The target is a Knr4/Smi1-like domain-containing protein from Amycolatopsis.

Target sequence: MTAPVNQLWQQITTLLQEHAPATSRAIRPAGPAEEIRGLERVVGLPLPTDLLGWWSLTDGVDDRHDQQAGTLVPNRFVPLSPTRAREEYQRLSESTATDPTCCGSDQTHQNQAGDDGGPFCSALVPISTDGTGAALCVDLRNGDDHGMIMIMAPGDGFSATHWGSVTDMLTEIAERLDSYAHGTELPYGEKHPTVTTEGMLHWP

Starting nanobody binder, numbered sequentially along the chain: QLQLVESGGGLVQAGGSLRLSCTASGSSYLMGWFRQGPGKEREFVAYIIRAGNYTYYADSVKGRFTISRDNAKNTLYLQMNSLKSEDTAVYYCAAADSYLGPVAVWGKGTRVTVSS

All structures and outcomes here come from comparing computed predictions, not from measurements.

Binder Ile49 grazes target Met148, Ala160, Thr161 and His162. Would the Ile49→Val variant be preferred over the starting design, our first reference?

No, the reference is predicted to bind far better. Valine brushes only target Thr161 and His162. Binder Tyr29 rearranges its contacts, while binder Tyr47 and Ala51 lose their packing against target Tyr188 and Gly114, respectively. Isoleucine's extra carbon may help position its neighbours.

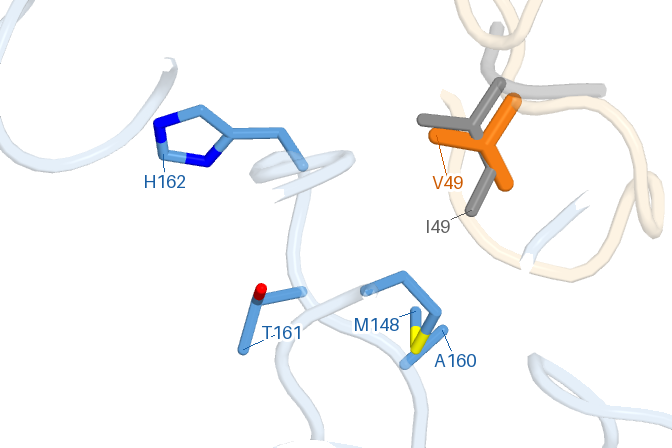
Ile49→Val, with the old side chain gray, the new one orange, and target Met148, Ala160, Thr161 and His162 blue. These views use one predicted model apiece and draw its polar contacts as dashes; some don't hold up in repeat predictions, and the text doesn't count them.

Binder Asn53 hydrogen-bonds to target Asp116 and the backbone of Gly114. Does Asn53→Tyr make the binder stick better?

No, predicted binding is much worse, with no reliable placement on the target. The bulky ring probably cannot reproduce the short amide's hydrogen bonds.

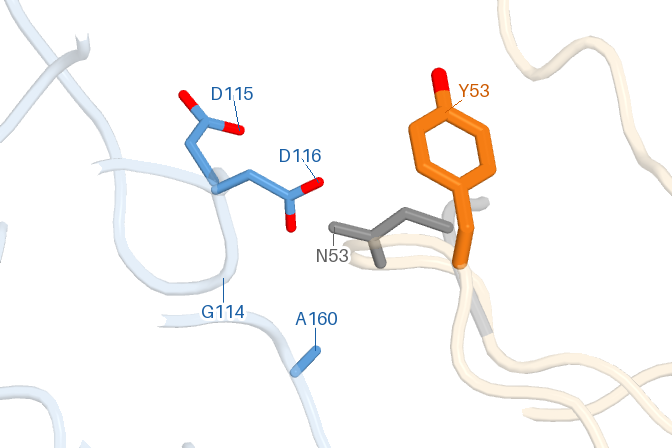
Asn53→Tyr beside target Gly114, Asp115 and Asp116.

Binder Tyr47 rests against target His162 and Tyr188. If the binder carried Tyr47→Trp, would binding get stronger?

No, it is expected to weaken sharply. The binding geometry becomes uncertain, perhaps because the larger indole fits poorly against these two rings.

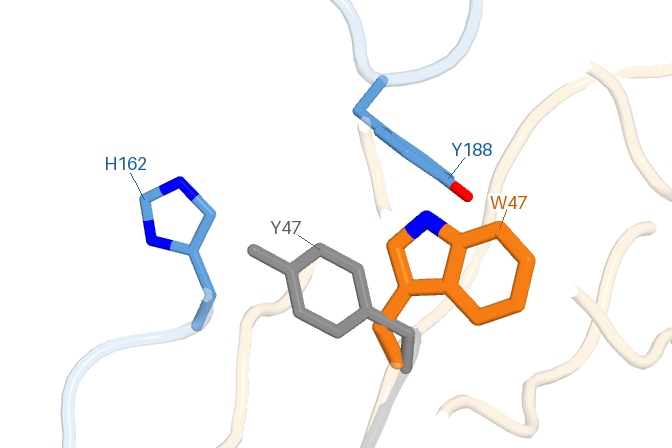
Tyr47→Trp overlaid on the reference pose, near target His162 and Tyr188.

Binder Tyr99 contacts target His162, Glu172 and Tyr188 and hydrogen-bonds to Glu190. Would the Tyr99→Pro variant be preferred over the reference?

No, the reference is predicted to bind far better, and the variant finds no convincing orientation. Proline restricts the backbone and removes its amide hydrogen, which may distort this binding loop.

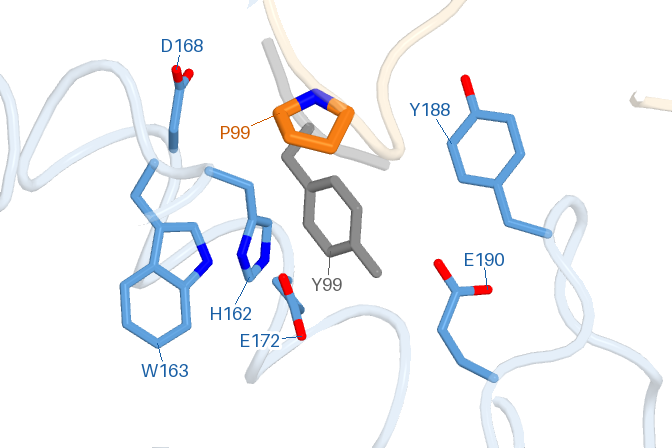
Tyr99→Pro with target His162, Glu172, Tyr188 and Glu190.

Binder Arg50 lies against target Asp144 and forms a salt bridge with Asp145. Does Arg50→Lys improve the binder's hold?

No, modelled binding is much worse, and the pose is unresolved. Lysine keeps the charge, so this acidic patch may need arginine's reach and broad, hydrogen-bonding guanidinium group.

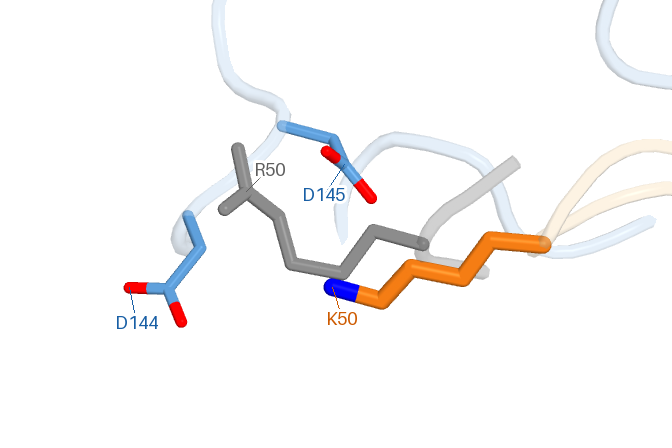
Arg50→Lys beside target Asp144 and Asp145.

If binder Tyr47, which leans on target His162 and Tyr188, underwent the substitution Tyr47→Val, would binding strengthen?

No, it is predicted to weaken greatly, leaving no dependable pose. Valine is probably too short to reach both rings. Since tryptophan also fares badly, tyrosine's particular size and shape seem to matter.

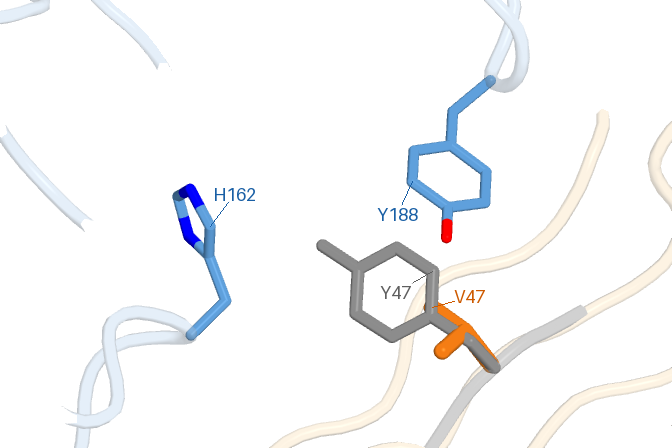
Tyr47→Val superimposed on the reference pose, with target His162 and Tyr188.

Binder Tyr54 covers target Thr161 and His162. Would the Tyr54→Ser variant engage the target better than the reference?

No, the prediction strongly favors the reference, and the variant cannot be placed with confidence. Serine retains a hydroxyl, suggesting that the missing ring is the costly loss.

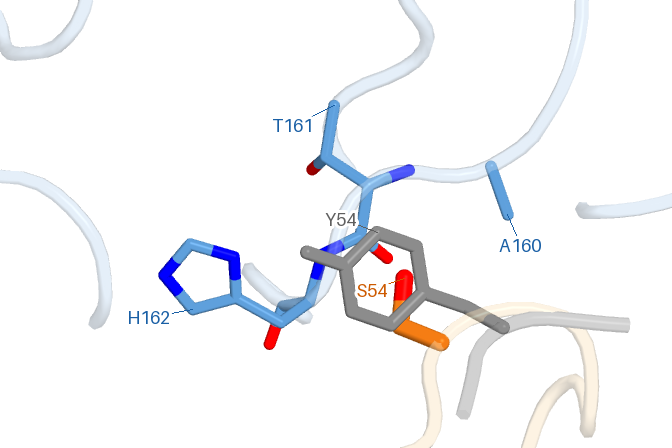
Tyr54→Ser near target Ala160, Thr161 and His162.

Binder Tyr29 nestles against target Asp145, His162, Trp163 and Gly164, hydrogen-bonding to the backbones of His162 and Gly164. Does Tyr29→His make the binder stick better?

No, predicted binding stays roughly where it was, and the reference keeps tyrosine. Histidine packs only against target Gly164, and binder Tyr47 loses its packing with target His162. Both backbone hydrogen bonds survive, which may explain the tolerance.

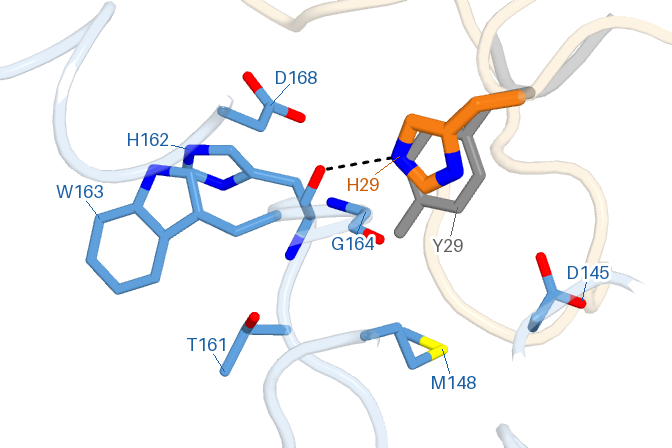
Tyr29→His among target Asp145, His162, Trp163 and Gly164.

If the binder carried Tyr54→Asn, replacing the ring that lies over target Thr161 and His162, would binding get stronger?

No, it is expected to become far weaker, with no clear binding arrangement. Like serine, asparagine is small and polar, and probably cannot replace a broad packing surface.

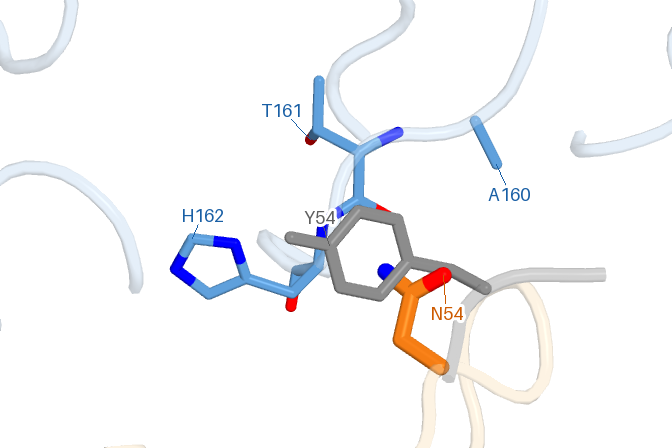
Tyr54→Asn near target Ala160, Thr161 and His162.

Binder Leu100 touches target Glu172, Glu175, Pro187 and Tyr188. Would the Leu100→Tyr variant be preferred over the reference?

Yes, it is predicted to bind better and becomes the reference. Tyrosine lies against target Glu172, Glu175, Arg176 and Pro187 and hydrogen-bonds to Glu190. Binder Tyr56 also gains a hydrogen bond to the backbone of target Tyr188. A longer ring with a polar tip plausibly suits this charged junction of helix and loop.

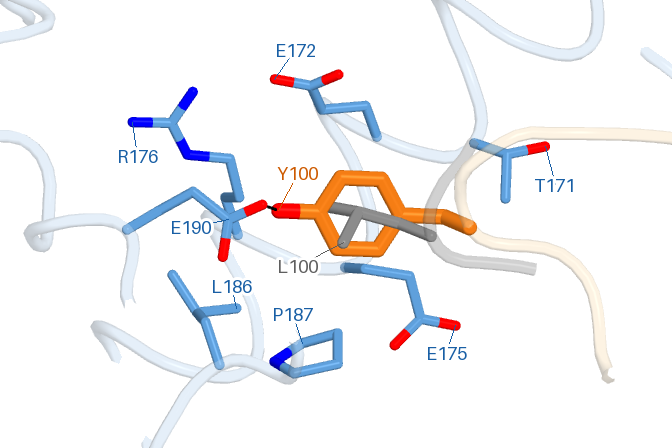
Leu100→Tyr with target Glu172, Glu175, Arg176, Pro187 and Glu190.

Binder Tyr99 now rests on target His162 and Tyr188, makes backbone hydrogen bonds with Asp168 and Tyr188, and hydrogen-bonds to Glu190. Does Tyr99→Val tighten the binder's hold?

Yes, predicted binding improves, and the reference now carries both Val99 and Tyr100. Valine keeps the packing and the backbone bond with target Tyr188 but gives up the other bonds, while binder Tyr100 gains packing against target Glu190. Valine may make room for its neighbour while, unlike proline, preserving an ordinary backbone.

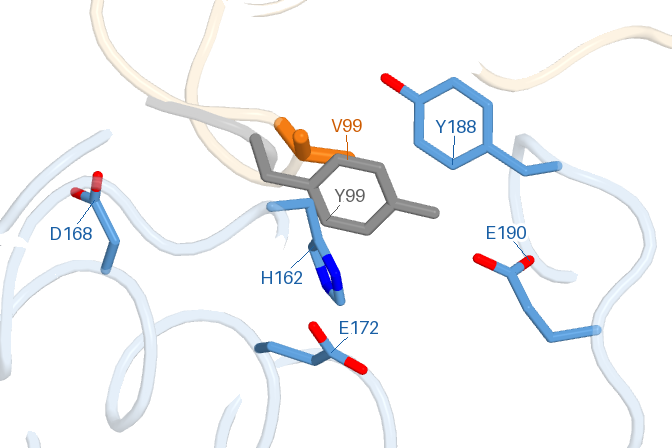
Tyr99→Val with target His162, Asp168, Tyr188 and Glu190.

Binder Arg50 still meets target Asp144 and pairs with Asp145. If the binder carried Arg50→Asn, would binding strengthen?

No, computed binding weakens drastically, and no trustworthy pose emerges. Short, neutral asparagine cannot form the salt bridge. Together with lysine, it suggests that both charge and shape count.

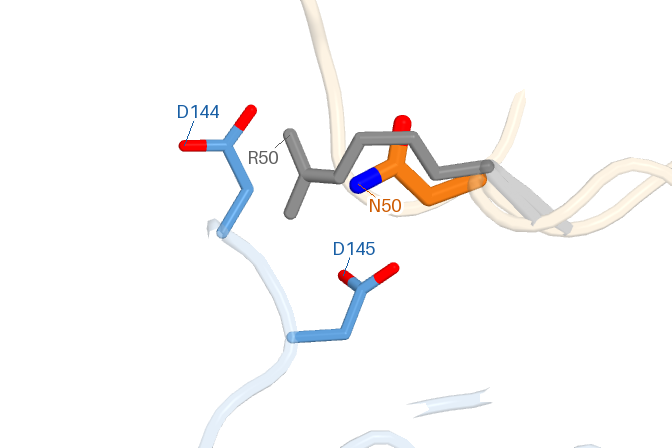
Arg50→Asn overlaid on the reference pose, beside target Asp144 and Asp145.

Binder Tyr56 now only skims target Tyr188. Would the Tyr56→Trp variant be preferred over the reference?

No, the reference is predicted to bind better. Tryptophan presses against target His162 and Tyr188, and binder Tyr54 and Ser98 gain hydrogen bonds to the target's Ala160 backbone and Asp168, respectively. However, binder Tyr29 and Tyr47 stop packing against target His162, and binder Ala51 leaves target Gly114. The larger ring may displace more valuable contacts than it adds.

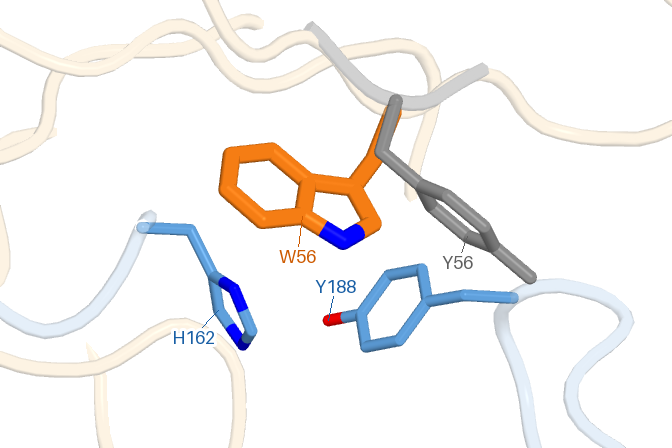
Tyr56→Trp near target His162 and Tyr188, with the old binder laid onto the new pose.

Binder Gly101 has no consistent contact with the target. Does Gly101→Pro make the binder stick better?

No, predicted binding is much worse, and the placement becomes doubtful. Direct contacts do not explain this; the loop may need a backbone shape that glycine allows and proline forbids.

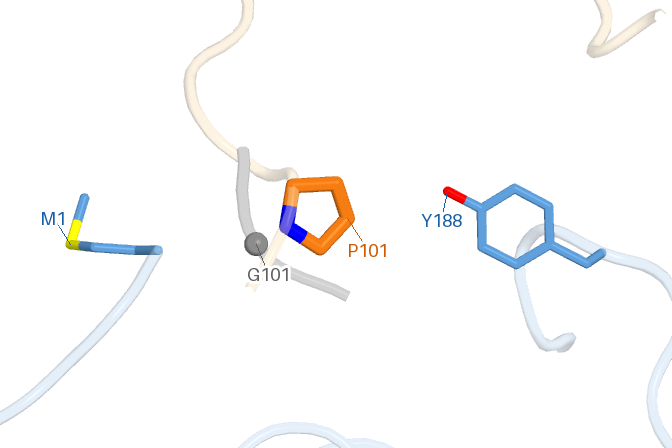
Gly101→Pro superimposed on the reference pose, with target Met1 and Tyr188.

Binder Tyr29 still contacts target Asp145, His162, Trp163 and Gly164, but now hydrogen-bonds only to the His162 backbone. If the current reference carried Tyr29→His, would binding get stronger?

No, it is predicted to weaken. Histidine bonds to the target's His162 and Gly164 backbones but packs only against Gly164. Binder Ala51, Tyr56 and Tyr100 gain contacts, while Tyr47, Asn53 and Tyr54 lose some. The same substitution is neutral in the starting design, so its cost apparently depends on the surrounding interface.

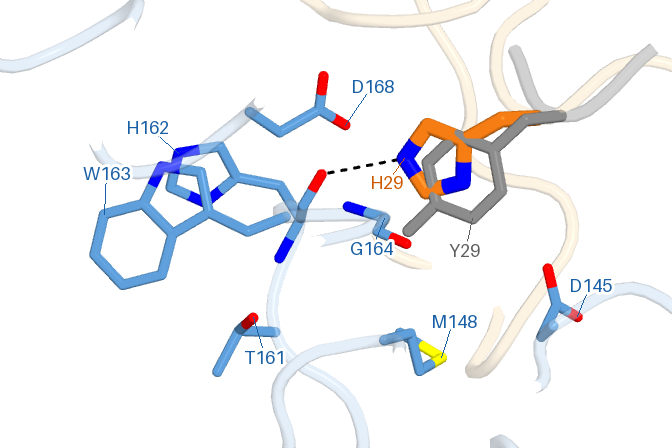
Tyr29→His with target Asp145, Thr161, His162, Trp163 and Gly164.

The best design combines Leu100→Tyr and Tyr99→Val, has a confidently modelled interface, and is predicted to bind far better than the start: QLQLVESGGGLVQAGGSLRLSCTASGSSYLMGWFRQGPGKEREFVAYIIRAGNYTYYADSVKGRFTISRDNAKNTLYLQMNSLKSEDTAVYYCAAADSVYGPVAVWGKGTRVTVSS

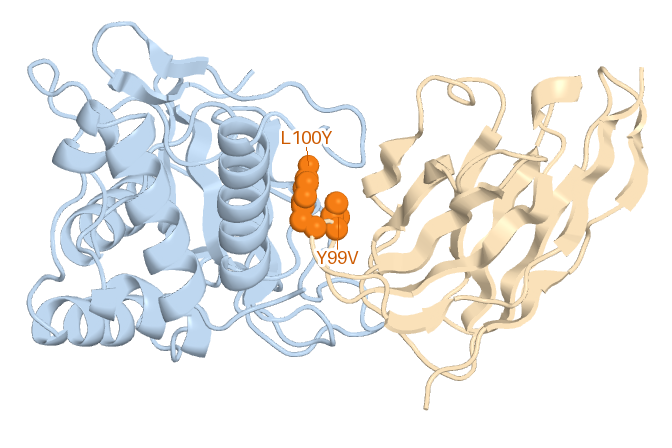
The final complex, with the target pale blue, the binder pale orange, and binder Val99 and Tyr100 as orange spheres.

Against this target, the predictions favor a binder that surrounds target His162 and Tyr188 with the aromatic side chains of binder Tyr29, Phe44, Tyr47 and Tyr54, plus a compact valine at 99. They favor tyrosine at binder position 100, lying along the charged helix and reaching target Glu190. The target's acidic loops are best served by binder Arg50 for the salt bridge and Asn53 for short-range hydrogen bonds, with Ile49 as a likely support.

On the binder, the predictions argue against shrinking positions 47, 49 or 54, tryptophan at 47 or 56, tyrosine at 53, proline at 99 or 101, and even lysine in place of Arg50. Histidine at 29 is neutral at best.